Side-chain changes in a minibinder against a Moorena calcium-binding protein

The target was a calcium-binding protein, or possibly one domain of it, from an unclassified Moorena.

Target sequence: MSRNDTIVGVNPSSNNPGINEIDSLTGGAGADTFVIGNSNNPYYVGGGGPAGLNDYALITDFQSGTDKIQLKQGINYTFGSNFIALDSASGQDIIAIVSPGYDQGDLIFV

Starting sequence of the 88-residue minibinder: LPPEFNKNGRAEVVRGNITLLLQIIKDGDKKYLVVIMIDNGKLVAVTFLKEGKKATLLSKVKNDFFRKAKELSIEVLREMGYEVREAQ

Predicted structure:
Amino acid sequence: MSRNDTIVGVNPSSNNPGINEIDSLTGGAGADTFVIGNSNNPYYVGGGGPAGLNDYALITDFQSGTDKIQLKQGINYTFGSNFIALDSASGQDIIAIVSPGYDQGDLIFV
Amino acid sequence: LPPEFNKNGRAEVVRGNITLLLQIIKDGDKKYLVVIMIDNGKLVAVTFLKEGKKATLLSKVKNDFFRKAKELSIEVLREMGYEVREAQ
């Protein structure tokens, strides 16, 4: 069985994947890829609330240097130490909270 | 009065110009506490493993802004009746 999982908490075929969802994503052992966006869409965008906190993924067991986070290319992000947000004219919209943290070398842009 | 989680597992705590947004997240048998500190438009997240009224810090402290958020999160959680551990 694969030890290296691709972990997706949303329906990627929906018009706004992950909107109004708060998902807990756990990879376990292995080199996992947490999908927080694809080539068509960022996920967890548009739910509103302070800092966009009506929708996000909580990545519970991220292994920096081993695991990856997949994001849509071509979008303006803020990369906080323990979170990822989309920048927009209306402010920041948190799309992922990453425990215990991540480094920018862990990111895959597609 | 101590802050309390609402029926959706959310709480909001204001300390001067700082807002803490707290969320309980359930994942099968595990629960997490996520705390977002908003301070003059700057954000940071602090995550804990929740085991009843025990909260164990999961986030790595990387800078002074994070340390401020961690300290406030711990203070607030203790006011809410949590035993908080920084284990590691």

All structures and effects on binding described here were computed from modelled interfaces, and none was measured.

The first mutant carried L43S in strand 4 of the binder, where L43 rested against target residues A51, F83 and Q92. It ranked lower than the starting design, which remained the parent, the design on which the next mutation was made. The mutant could not be placed reliably on the target, but a small polar serine probably could not cover this largely hydrophobic patch.

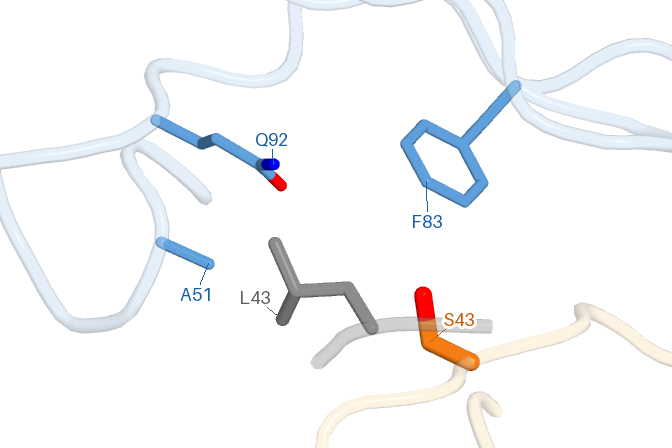
Binder mutation L43S, with the old side chain in gray, the new one in orange and target residues A51, F83 and Q92 in blue. The close-ups each come from a single predicted structure, whose polar contacts are dashed; some don't hold up in repeat predictions, and the text doesn't count them.

A45G removed a methyl group from the same strand. Binder A45 touched target I97 and hydrogen-bonded through its backbone to target N82. The mutation was predicted to weaken binding and was dropped. No dependable binding geometry emerged, although glycine may have both given up the packing and made the strand more flexible.

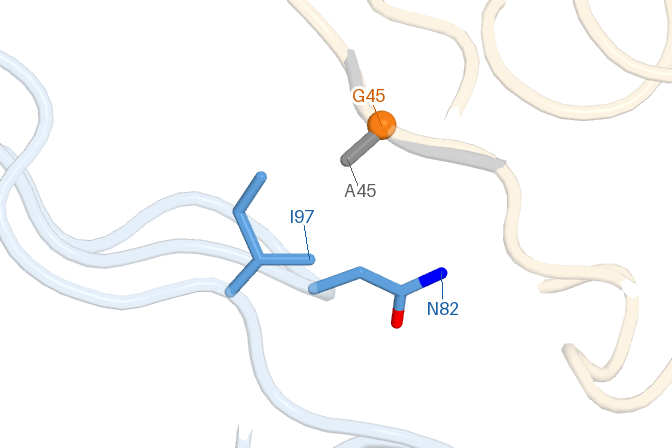
Binder mutation A45G, overlaid on the parent's pose, with target N82 and I97.

L43H put an imidazole ring in place of the binder leucine that met target A51, F83 and Q92. This mutant was far inferior to the parent by the score. Its position on the target was uncertain, but together with serine it suggested that the site preferred an aliphatic side chain to a polar one, whether small or bulky.

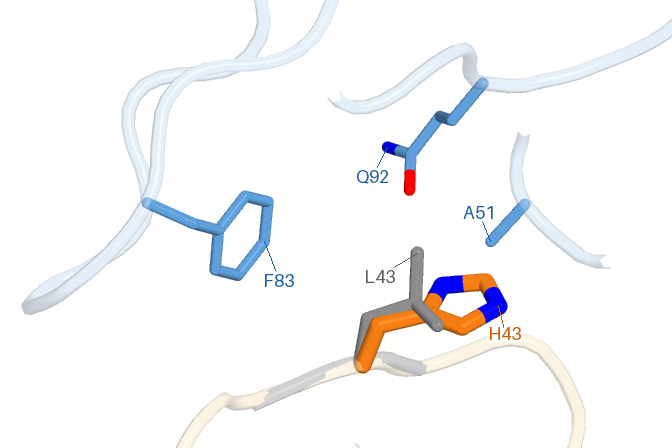
Binder mutation L43H, overlaid on the parent's pose, with target A51, F83 and Q92.

The double mutant D27H/K62I altered two charged binder residues. D27, in strand 2, touched and hydrogen-bonded to target S24. The loop residue K62 lay against target S81, bonded to the backbone of target Y102 and formed a salt bridge with target D103. The ranking was essentially unchanged, and the parent was kept. H27 still touched S24 and bonded to its backbone, I62 retained only the S81 contact, and binder I36 lost contact with target I94. Either the lysine's polar contacts contributed little, or the two mutations offset each other.

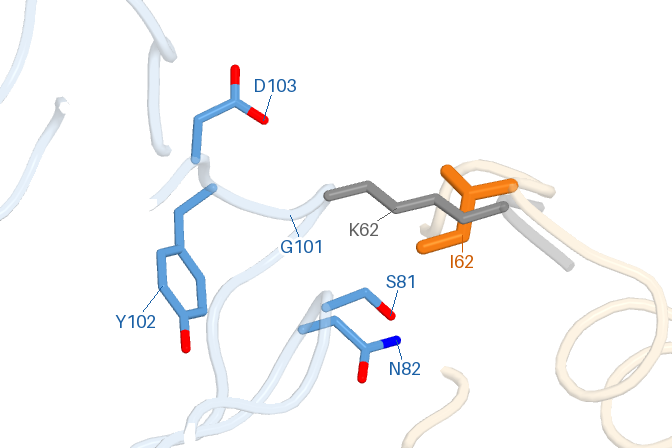
Binder mutation K62I with target S81, N82, G101, Y102 and D103.

In strand 2 of the binder, Q23V replaced a glutamine that only grazed target I22 and Y56. The mutant ranked lower and was set aside. It gave no trustworthy model of the complex, and the glutamine's marginal contacts did not explain the loss, though its length or polar tip may have mattered.

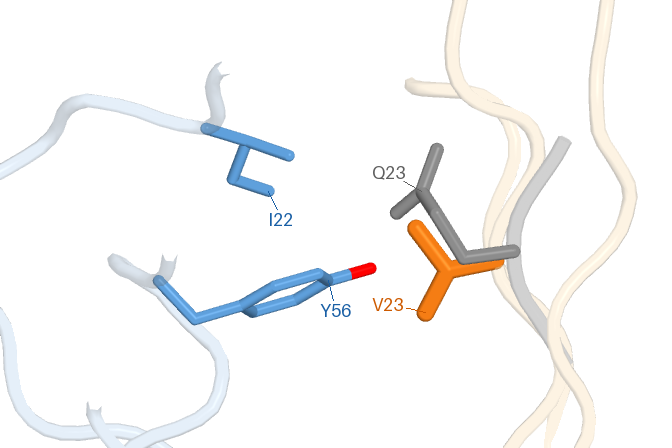
Binder mutation Q23V beside target I22 and Y56.

A45W introduced the largest side chain where the binder's alanine met target N82 and I97. It was predicted to weaken binding greatly. The bound arrangement could not be established, but an indole ring was probably too large for a place where the binder's backbone ran within hydrogen-bonding distance of the target.

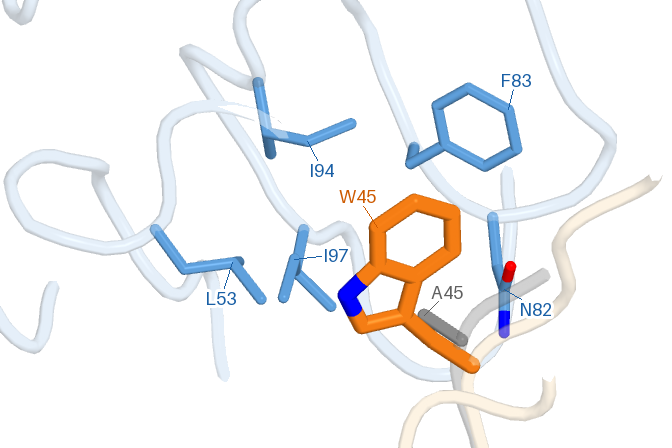
Binder mutation A45W among target L53, N82, F83, I94 and I97.

V34M lengthened a residue in binder strand 3 that leaned on target L58. The mutant was inferior by the score, so the starting design was still the parent. With no reliable placement, the cause remained unclear. Valine's branched shape suits a strand, and the longer, more flexible methionine may have fitted less neatly.

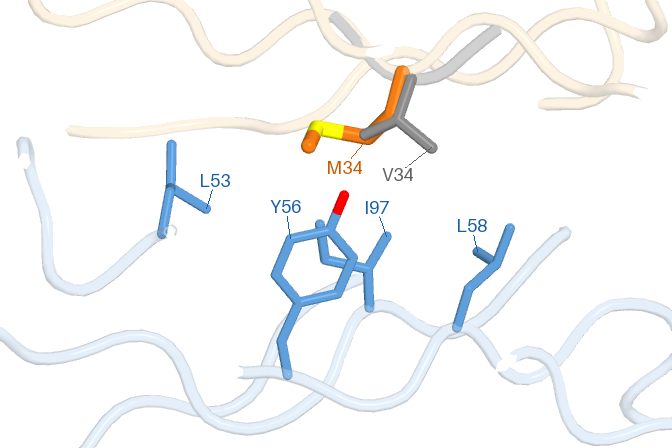
Binder mutation V34M with target L53, Y56, L58 and I97.

Further along strand 3, I36V took one carbon from a binder side chain in contact with target L53 and I94. This mutation was predicted to strengthen binding greatly, and the mutant became the parent. V36 kept both contacts. Binder Q23 now hydrogen-bonded to the backbone of target L53 and to target Y56, and it packed against that tyrosine while binder I25 ceased to. The smaller valine plausibly let the surfaces settle so that the glutamine could reach its partners.

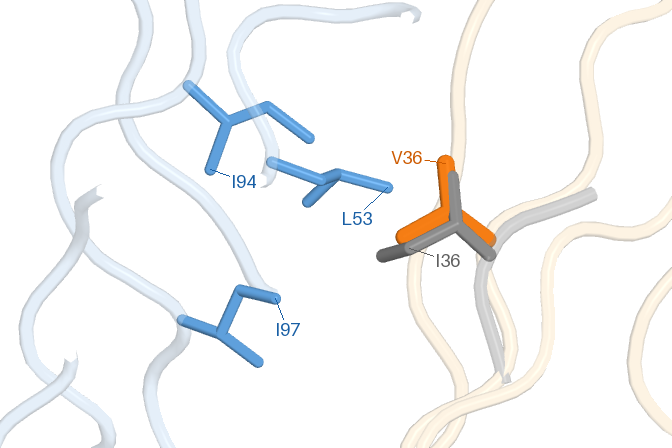
Binder mutation I36V with target L53, I94 and I97.

S59T added a methyl group to a binder loop serine that hydrogen-bonded to target N82. The modelled interface deteriorated, and serine was retained. T59 lacked the bond and merely brushed target N82, S99 and P100. Although binder F66 gained contact with target S81, binder L43 lost target Q92, and binder K62 lost its polar links to target Y102 and D103. The added branch may have shifted the loop.

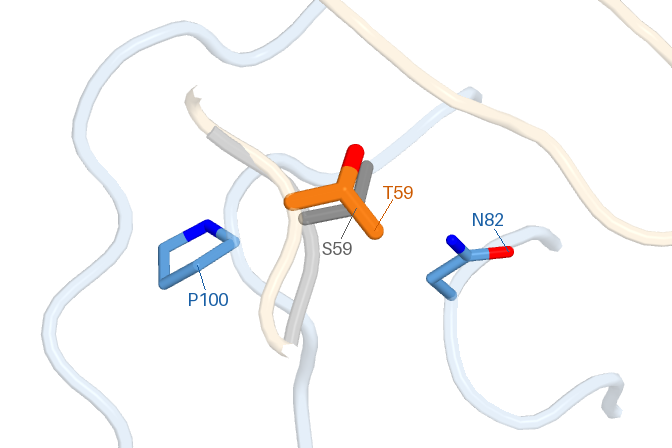
Binder mutation S59T near target N82 and P100.

V36Q/A45I changed two binder residues facing hydrophobic surface: V36 contacted target L53 and I94, and A45 contacted target I97. The mutant ranked far below the parent. Q36 kept only L53, while I45 reached target F83, I94 and I97 and made a backbone hydrogen bond to target N82. Binder L21, Q23 and L43 lost their packing with target P50, Y56 and Q92, respectively. A polar amide among hydrophobic groups, excess bulk at position 45, or both could have been responsible.

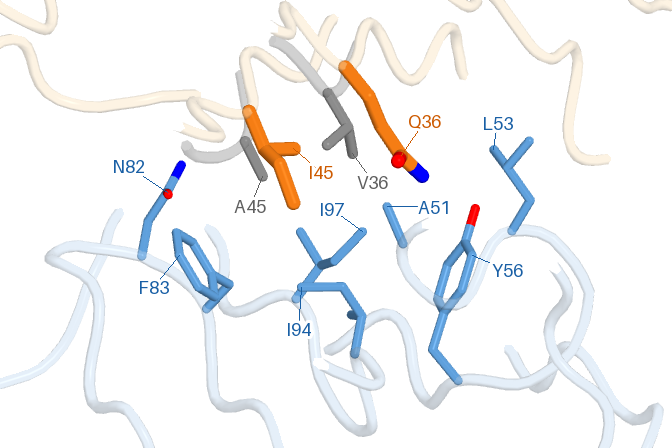
Binder mutations V36Q/A45I with target A51, L53, Y56, N82, F83, I94 and I97.

A45L changed only the binder alanine next to target I97. The modelled interface deteriorated sharply, and the mutation was discarded. L45 touched target F83, I94 and I97 and formed the backbone bond to target N82. However, binder K60 lost its backbone bond to target P100, and binder K62 lost its salt bridge to target D103. The leucine seemed to act as a wedge, gaining local contacts while displacing the neighbouring loop.

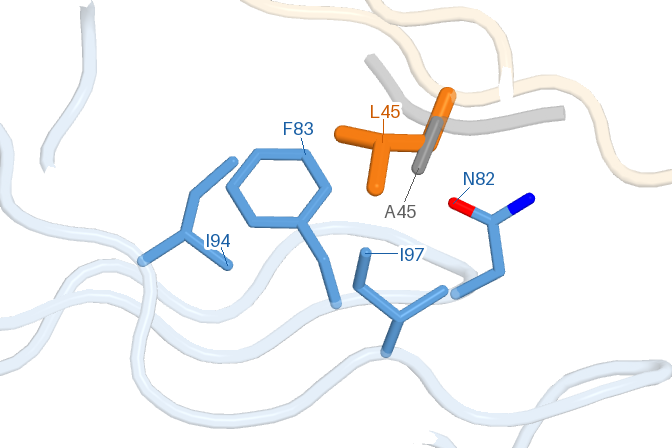
Binder mutation A45L with target N82, F83, I94 and I97.

V44A trimmed a valine in binder strand 4 that had only glancing contact with target F83. The mutant was superior by the score and became the parent, now carrying I36V/V44A. A44 was equally peripheral, but binder A45 gained packing against F83, and the backbone of binder K60 gained a hydrogen bond to target N82. Removing bulk probably allowed the strand and loop to approach more closely.

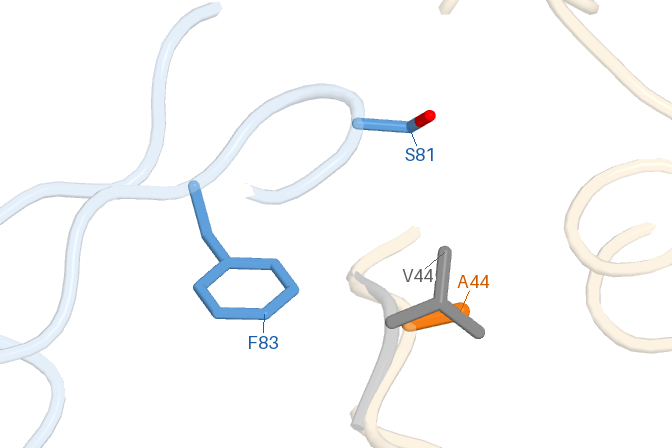
Binder mutation V44A beside target S81 and F83.

Q23W replaced the binder glutamine that now lay against target Y56 and hydrogen-bonded both to it and to the backbone of target L53. Predicted binding was much weaker, so glutamine stayed. W23 touched both residues but made neither bond. Binder D27 gained a hydrogen bond to target S24, whereas binder L21, I25 and V36 lost target L53, I22 and I94, respectively. The ring apparently sacrificed well-placed polar contacts and disturbed the surrounding packing.

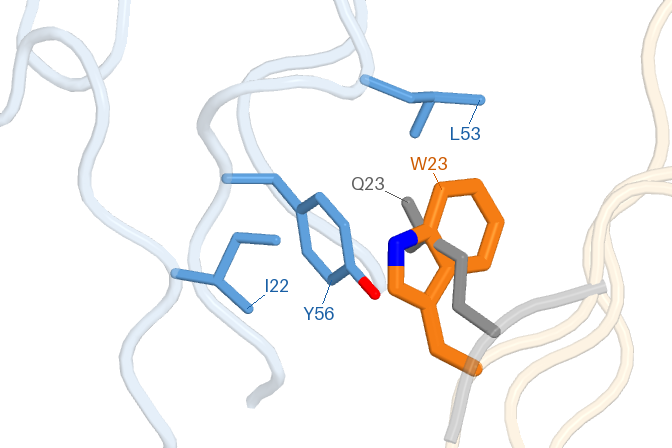
Binder mutation Q23W with target I22, L53 and Y56.

K60R exchanged one positive side chain for another in the binder loop. K60 touched target P100, and its backbone hydrogen-bonded to target N82 and P100. The mutant ranked about level with the parent and was not carried forward. R60 preserved these contacts and added a bond to the backbone of target Y102 and a salt bridge with target D103. These may have been worth little because binder K62 already engaged the same partners.

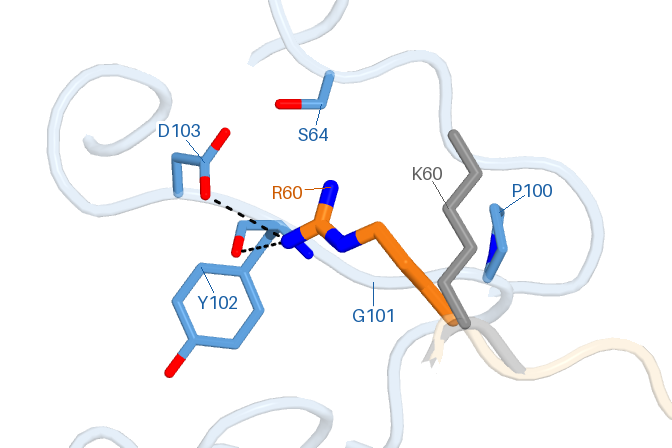
Binder mutation K60R with target S64, P100, G101, Y102 and D103.

R10K/A45T altered binder R10, in strand 1, which hydrogen-bonded to target N54, and binder A45, which rested on target F83 and I97. Predicted binding hardly changed, and the parent stood. K10 only skimmed N54. T45 kept the packing and bonded to target N82 through both backbone and side chain, while binder K60 lost its bond to N82. Threonine may have been small enough to fit, although a gain at one site could have hidden a loss at the other.

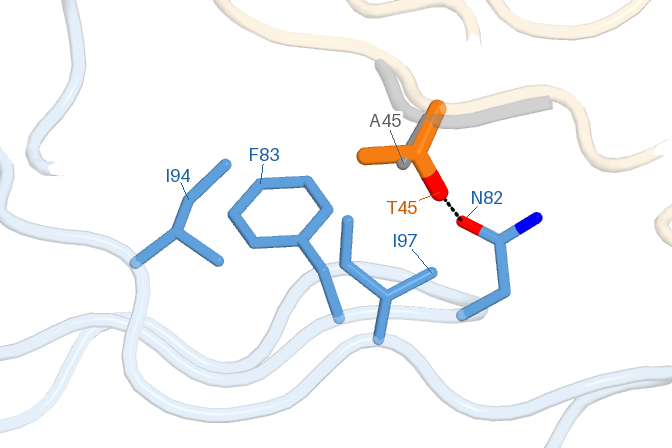
Binder mutation A45T with target N82, F83, I94 and I97.

T47V/F66D changed binder T47, which lay against target S99 from strand 4, and binder F66, which scarcely reached target S81 and N82 from helix 1. The modelled interface improved, and both mutations were kept. V47 contacted target L58 as well as S99, and D66 hydrogen-bonded to S81. Binder V34 picked up target I97, while binder A45 exchanged I97 for packing and a backbone bond with N82. Valine plausibly suited the nearby leucine, and aspartate the serine hydroxyl, but neither mutation was tested alone.

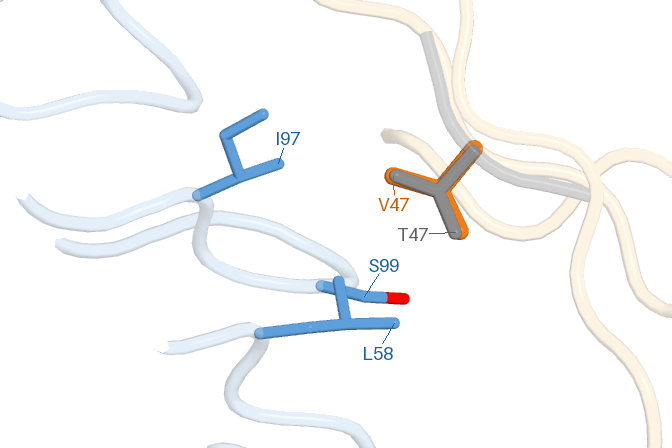
Binder mutation T47V with target L58, I97 and S99.

The best design overall was I36V/V44A/T47V/F66D, which ranked far higher than the starting design and had a confidently predicted interface.

Final sequence: LPPEFNKNGRAEVVRGNITLLLQIIKDGDKKYLVVVMIDNGKLAAVVFLKEGKKATLLSKVKNDFDRKAKELSIEVLREMGYEVREAQ

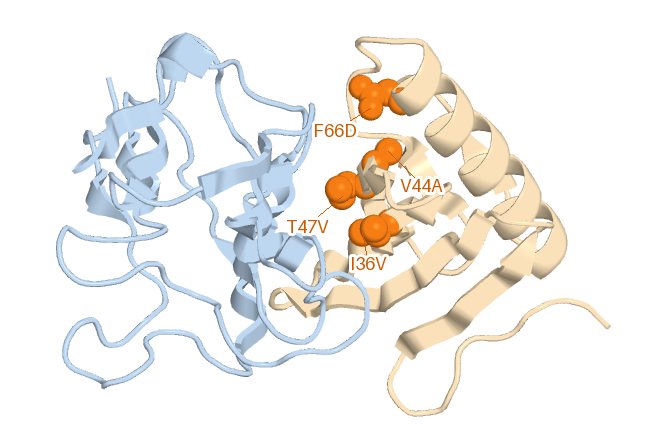
The whole final complex, with the target in pale blue, the binder in pale orange and the side chains that differ from the start as orange spheres.

Taken together, the predictions favored binder strands that laid mostly aliphatic side chains across the target's hydrophobic surface. Binder L21 covered target P50 and L53, while binder I25, Y32, V34 and V47 gathered around target L58. Valine was preferred to methionine at binder position 34, and to isoleucine at position 36, opposite target L53 and I94. Binder position 43 did best as leucine, against target A51, F83, Q92 and I94, with small alanines at positions 44 and 45.

Around this core, the favored design used binder Q23 to hydrogen-bond with target L53 and Y56, retained serine at binder position 59, and tied the backbones of binder A45 and K60 to target N82, with K60 also bonded to target P100. Binder D66, facing target S81, was favored in combination with V47. An extra salt bridge to target D103 brought no evident benefit. The predictions argued against serine or histidine at binder position 43, glycine or bulky residues at 45, valine or tryptophan at 23, and threonine at 59. In general, they favored side chains just large enough to meet the target while leaving neighbouring hydrogen bonds within reach.